# A nanobody at the strands of YabP

How can a binder grip a surface made mostly of β-strands, where hydrophobic side chains lie among charges and backbone groups that need hydrogen-bond partners? This site on sporulation protein YabP, from unclassified Candidatus Arthromitus, poses that problem to a nanobody. All structures and outcomes here are computed rather than measured, reflecting how a predictive model rates each mutant's interface.

Target sequence: MEHKKDNSTELTKKSNILLENRRNISISGVFEVLSFDDEKVTLNTVLKKLEIIGNNLKISKLDLKNGEISITGNINECRYLDDKKVKSEKSKFSLVKKLLGKNK

Starting nanobody: QVQLQESGGGLVQAGGSLRLSCVASGRIPDNTQLVWFRQAPGKERKFVAAILFELTNYAESVKGRFTISRDNAKNTVHLQMNSLKPEDTAVYYCHSYNSSSGEEYWGKGTQVTVSS

Computed backbone of the complex, before any changes:
Amino acid sequence: MEHKKDNSTELTKKSNILLENRRNISISGVFEVLSFDDEKVTLNTVLKKLEIIGNNLKISKLDLKNGEISITGNINECRYLDDKKVKSEKSKFSLVKKLLGKNK
Amino acid sequence: QVQLQESGGGLVQAGGSLRLSCVASGRIPDNTQLVWFRQAPGKERKFVAAILFELTNYAESVKGRFTISRDNAKNTVHLQMNSLKPEDTAVYYCHSYNSSSGEEYWGKGTQVTVSS
């Protein structure tokens, strides 16, 4: 056995996505499945949260020991999540308060 | 060929509980993804809960109230539904997908009606 400690550095830095024929998507570098249903799968990866959006989604391979997942179905989107909603909601709330003549 | 049969639906008052069962006619392999969906009149079928190995997931509207579980010895998946609300009224469907065979099956559904 050669590089168990070095494997943690590789997993921290590497996550690949292979999308085949828009019907199969394989992702490496996955720490956990945060949620899954027939239209969305959300993953915690070494490159942050990843969201797979589509129709008829099914998990076709789940190997979290090796950090791998495969999903089959009709794939529409694959996107990394940033926390942009909190800022947008705060901005909308602040604007409404100014229009009503109340400022916090 | 596997057939899925739901049972346990019925009429219940709001705040009550029901336990749905979905029995498969054959063995359900461990790598089978099992999902409960529901469809209210005039609405699209909606995800409710899923189980694959030890992973579970729930629609936000049922989280904390519903629990999915499976009994491999009996080839059964259950949905325990607590604190039922009128908006939970729907036909509930069981769905299975096996990744090794690529096969998927649907049950015929069971009606759940929650009165106020």

Numbering is sequential along each chain, without an antibody scheme. Every change is in the binder, and each mutant is made from and compared with the parent, the best design so far.

## CDR1 and its neighboring loops

Problem: How does Q33L+Y97F, in CDR1 and CDR3, compare with the starting design?

Solution: Predicted binding is far weaker. In the parent, Q33 rests against target F36 and hydrogen-bonds to the backbone of target I59, while Y97 lies against target K58 and S60. The mutant cannot be placed reliably. Both changes remove polar groups, and losing the glutamine's bond is one plausible cause.

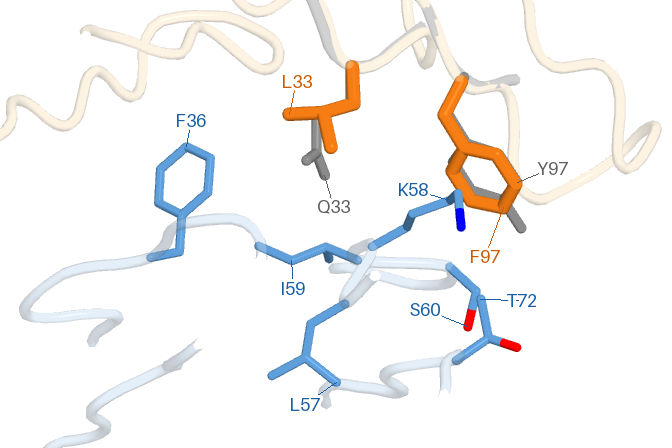
Q33L+Y97F overlaid on the parent's pose, with old side chains gray, new ones orange, and target F36, K58, I59 and S60 among the residues in blue. In every panel, a dashed line is a polar contact in that particular model; some don't hold up in repeat predictions, and the text doesn't count them.

Problem: What does Q33I+A50V, in CDR1 and CDR2, do?

Solution: It greatly underperforms in silico, with no dependable pose. Isoleucine cannot supply the side-chain hydrogen bond of binder Q33, and valine may crowd target F36, which the small A50 touches.

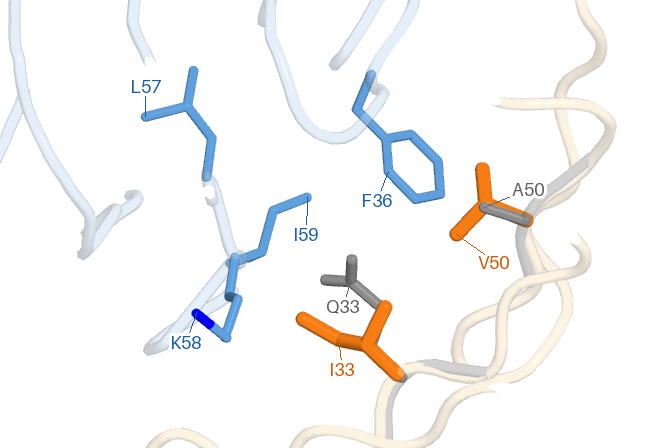
Q33I+A50V on the parent's pose, near target F36 and I59.

Problem: How does E54S+S99Q, in CDR2 and CDR3, fare?

Solution: Predicted binding is stronger, and this mutant becomes the parent. Binder position 54 has no lasting contact before or after. Binder S99 touches target S60 and bonds to its backbone; Q99 bonds instead to the backbone of target I59 and touches both residues. Glutamine's longer reach may help, though neither change is tested alone.

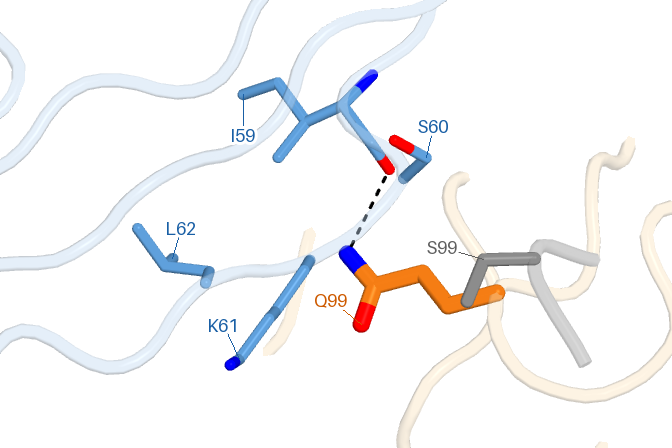
S99Q beside target I59, S60, K61 and L62.

## The acidic residues of CDR3

Problem: What follows from shortening two acids with E103D+E104D?

Solution: The mutant underperforms by a wide margin in silico. Binder E103 has no steady partner, but E104 forms a salt bridge with target K58. Aspartate keeps the charge yet may fall short of the lysine, although the new pose is too uncertain to show this.

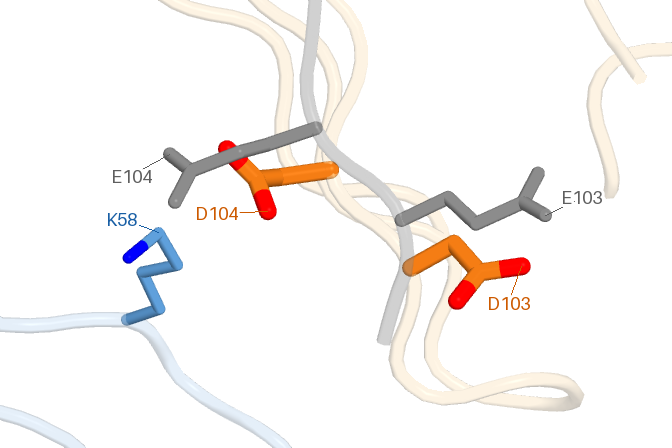
E103D+E104D with target K58.

Problem: What is the effect of Q33V+E104W?

Solution: Predicted binding is much weaker, and no reliable pose emerges. Valine cannot reproduce the hydrogen bond to target I59, nor tryptophan the salt bridge to target K58. Either loss could be responsible.

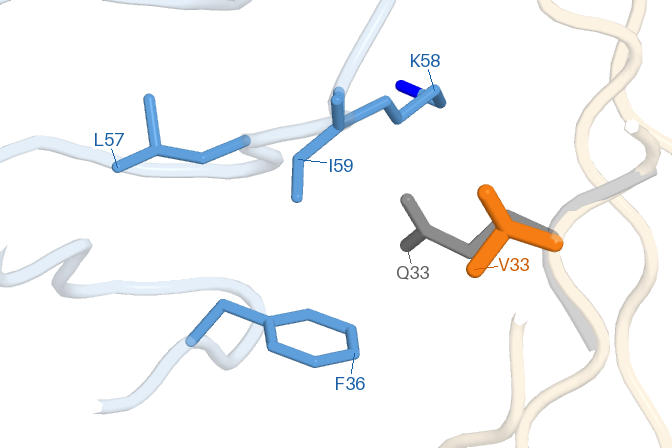
Q33V on the parent's pose, near target F36 and I59.

## Packing by CDR2 and CDR3

Problem: How does L55R+Y97N compare with the parent?

Solution: It underperforms severely in silico and cannot be positioned with confidence. The parent's L55 covers hydrophobic target V33 and F36, while Y97 meets target K58, S60 and T72. Arginine would bring charge to a nonpolar patch, and asparagine offers less packing surface than a ring.

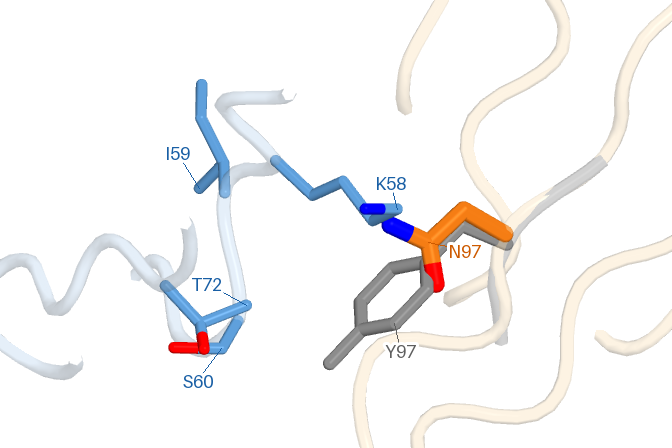
Y97N on the parent's pose, near target K58, S60 and T72.

Problem: What if the same positions receive hydrophobic residues, in L55F+Y97L?

Solution: Predicted binding is again far weaker, with the new contacts unresolved. Hydrophobicity alone seems insufficient, so shape or the tyrosine's hydroxyl may matter.

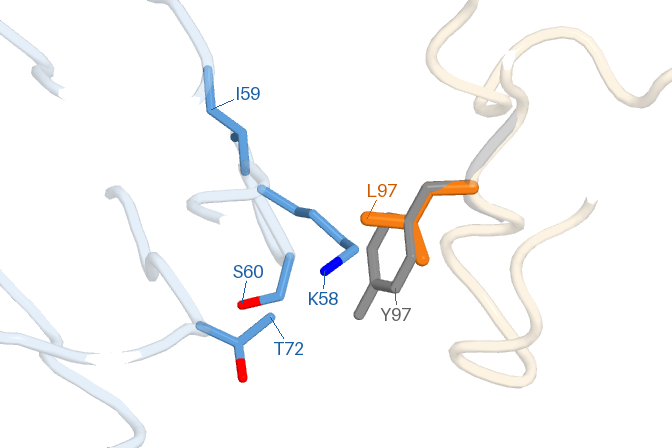
Y97L on the parent's pose, near target K58, S60 and T72.

## The margins of the loops

Problem: What does P29D, in CDR1, do alone?

Solution: It underperforms in silico. Neither proline nor aspartate touches the target consistently, and binder E104 even gains packing against target K58. The contacts do not explain the decline.

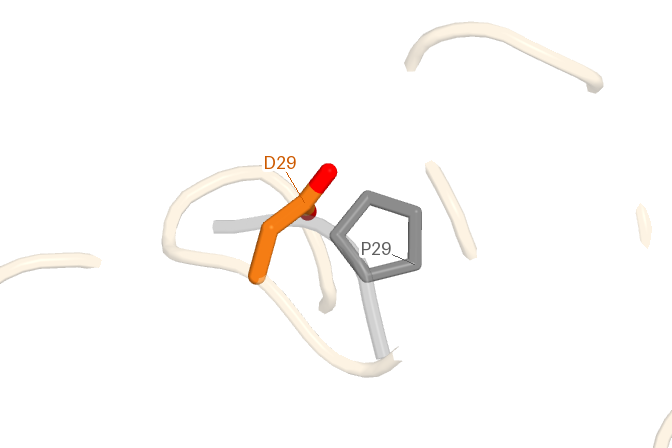
P29D, with the parent overlaid on the mutant's pose and no target residue close enough to draw.

Problem: What happens when a CDR3 change joins it, in P29D+N98Y?

Solution: This mutant outperforms the parent in silico, and both changes are carried forward. Comparison with P29D alone credits N98Y, at least alongside D29. Neither position has a steady target contact before or after, so the effect may be indirect, perhaps through loop shape.

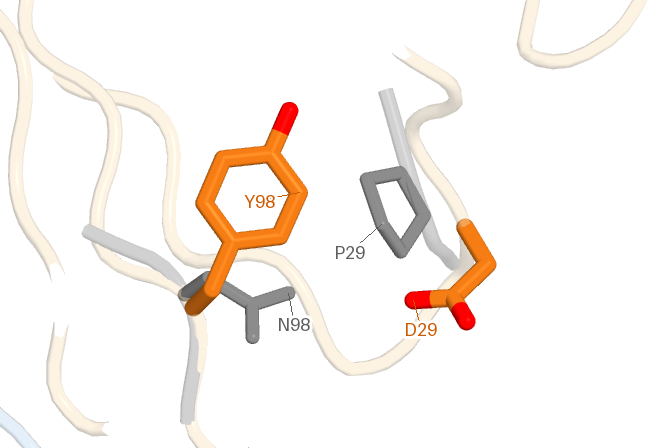
P29D+N98Y, with no target residue close enough to draw.

Problem: How does F53S, in CDR2, fare?

Solution: Predicted binding is stronger, making this the new parent. Binder F53 leans on target L62, whereas serine makes no persistent contact. The ring is evidently dispensable in the model, but the contacts do not reveal why removing it helps.

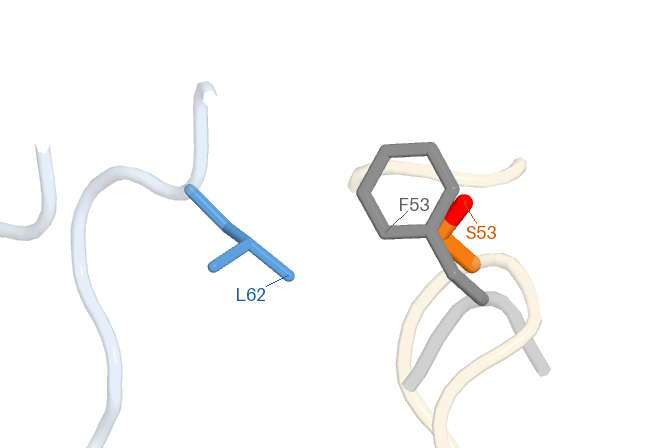
F53S near target L62.

## CDR2 and the target's strands

Problem: What is the result of L55V+Q99P?

Solution: In silico, the mutant underperforms heavily. The shorter V55 only grazes target V33 and F36, which leucine covers. P99 still touches target S60 but loses the hydrogen bond to the I59 backbone, since proline has no donor. Both losses may contribute.

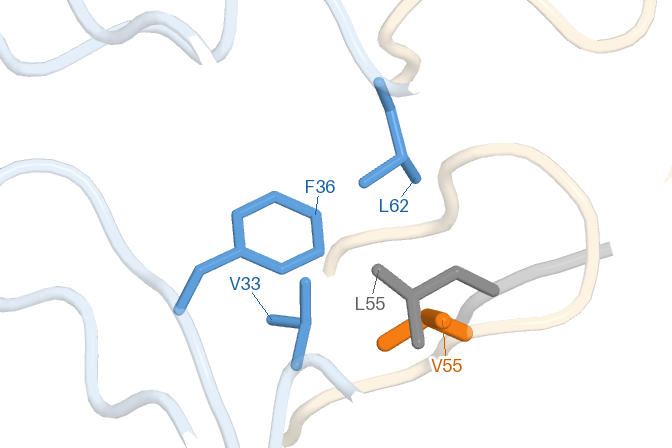
L55V beside target V33, F36 and L62.

Problem: Where does L55F+E104S stand against the parent?

Solution: Its predicted binding is far weaker, and its placement is uncertain. Serine gives up the salt bridge to target K58, and a rigid ring may fit target V33 and F36 less well than leucine.

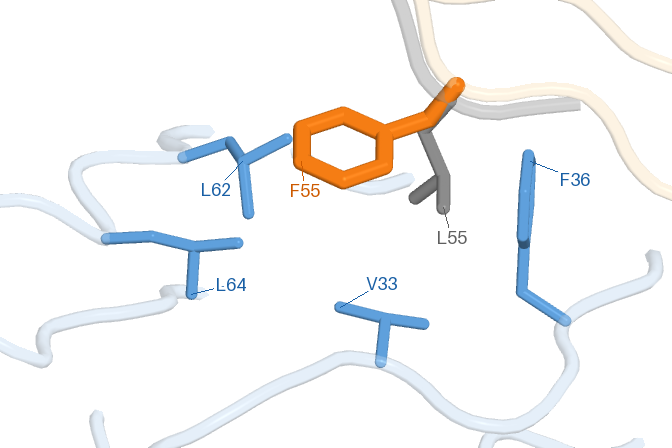
L55F on the parent's pose, near target V33, F36 and L62.

Problem: What does the single change N57L do?

Solution: Predicted binding becomes much weaker, with no trustworthy pose. Binder N57 nestles against target S35 and F36 and hydrogen-bonds to the F36 backbone. Leucine is similar in size but lacks the amide, suggesting that this polar contact is important.

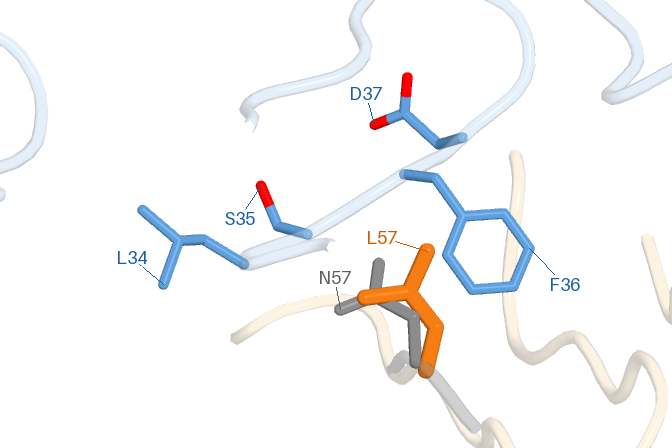
N57L on the parent's pose, near target S35 and F36.

Problem: How does Q33W+N57K turn out?

Solution: It underperforms sharply in silico and has no settled placement. Both replaced amides bond to the target backbone, at I59 and F36 respectively. Tryptophan and lysine can donate hydrogen bonds, but probably not with the same geometry.

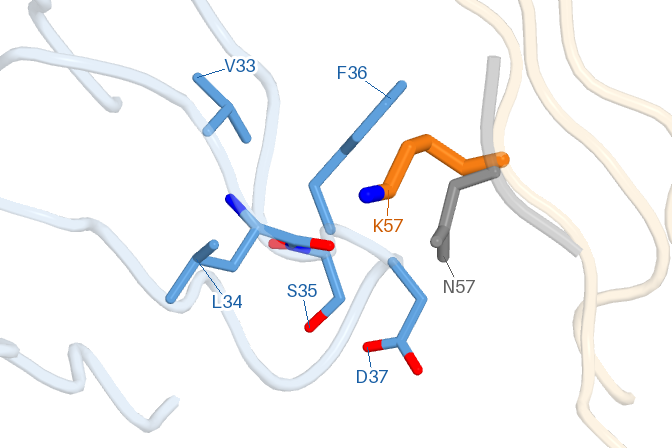
N57K on the parent's pose, near target S35, F36 and D37.

## Contacts around target K58 and I59

Problem: What comes of the smaller side chains in Q33A+L52V?

Solution: Predicted binding is far weaker, leaving no clear pose. Alanine removes the bond to the target I59 backbone, and shortening binder L52 in CDR2 may loosen its fit against target I59 and L62.

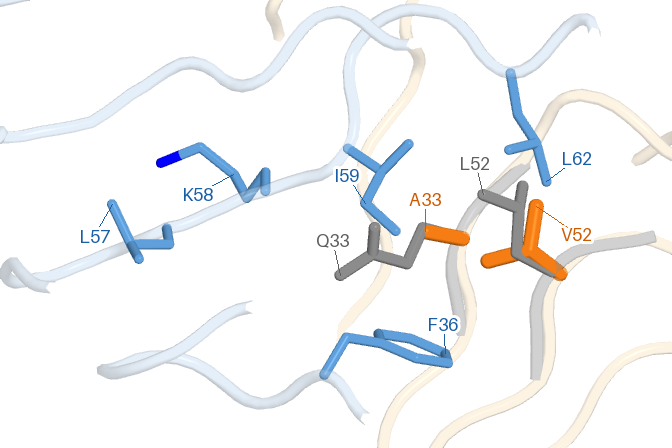
Q33A+L52V on the parent's pose, near target F36, I59 and L62.

Problem: How does Q33V+E104Q compare?

Solution: The mutant greatly underperforms in silico and cannot be located reliably on the target. Glutamine keeps glutamate's length but not the charge that attracts target K58. Valine also forfeits the bond to target I59, so the cost of neutralization is not isolated.

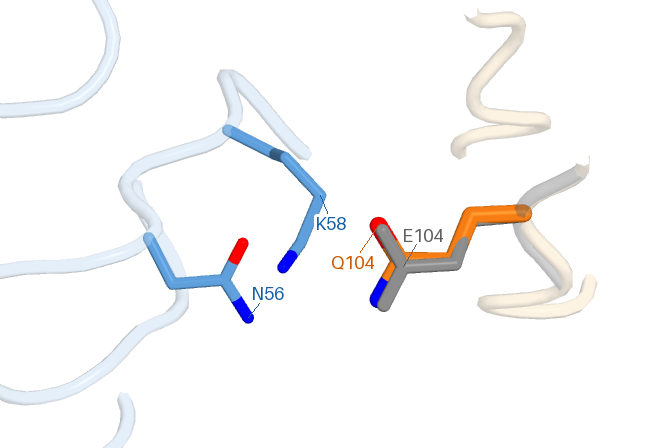
E104Q on the parent's pose, near target N56 and K58.

Problem: What does A50G+Y97R do?

Solution: Predicted binding is much weaker, and the new contacts are uncertain. Glycine removes the methyl group touching target F36. Arginine replaces the ring beside target K58 and S60 with a positive charge that the lysine may repel.

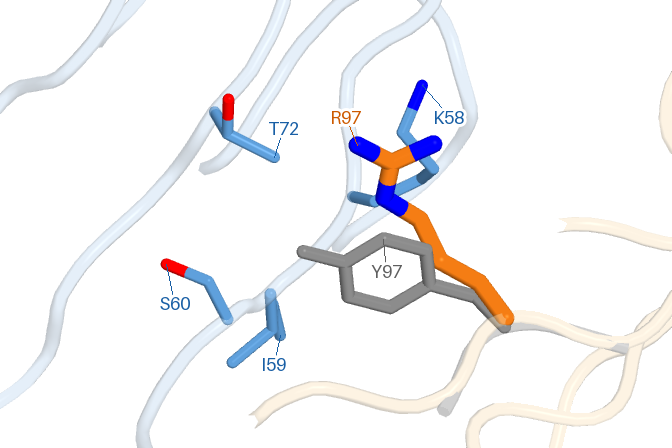
Y97R on the parent's pose, near target K58 and S60.

## The whole interface

The best design is the F53S mutant, which carries P29D+F53S+E54S+N98Y+S99Q in all. Its predicted binding is far stronger than the starting nanobody's, and its interface is modelled with moderate confidence.

Final sequence: QVQLQESGGGLVQAGGSLRLSCVASGRIDDNTQLVWFRQAPGKERKFVAAILSSLTNYAESVKGRFTISRDNAKNTVHLQMNSLKPEDTAVYYCHSYYQSSGEEYWGKGTQVTVSS

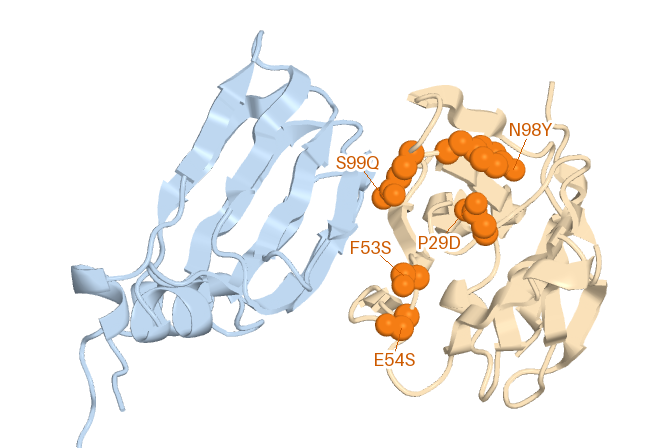
The final complex, with the target pale blue, the binder pale orange and side chains that differ from the start as orange spheres.

The predictions favor amide side chains that hydrogen-bond to the target's strand backbone: binder N57 to target F36, and binder Q33 and Q99 to target I59. The case for N57 is the cleanest, because the others are changed only in pairs.

They also favor fitted packing, with a small alanine at binder position 50 against target F36, leucine at 52 against target I59 and L62, and leucine at 55 against target V33 and F36. Binder Y97 supplies a ring beside target K58 and S60, and E104 a long acid for that lysine. These preferences likewise rest on paired changes. The binder's framework residues F37 and F47 meet target D38 and D37 respectively, but are untested.

The modelled results argue against replacing the amides, resizing the packing residues, or shortening or neutralizing E104. They leave more room at the binder's margins, favoring serine at 53 and, alongside D29, tyrosine at 98.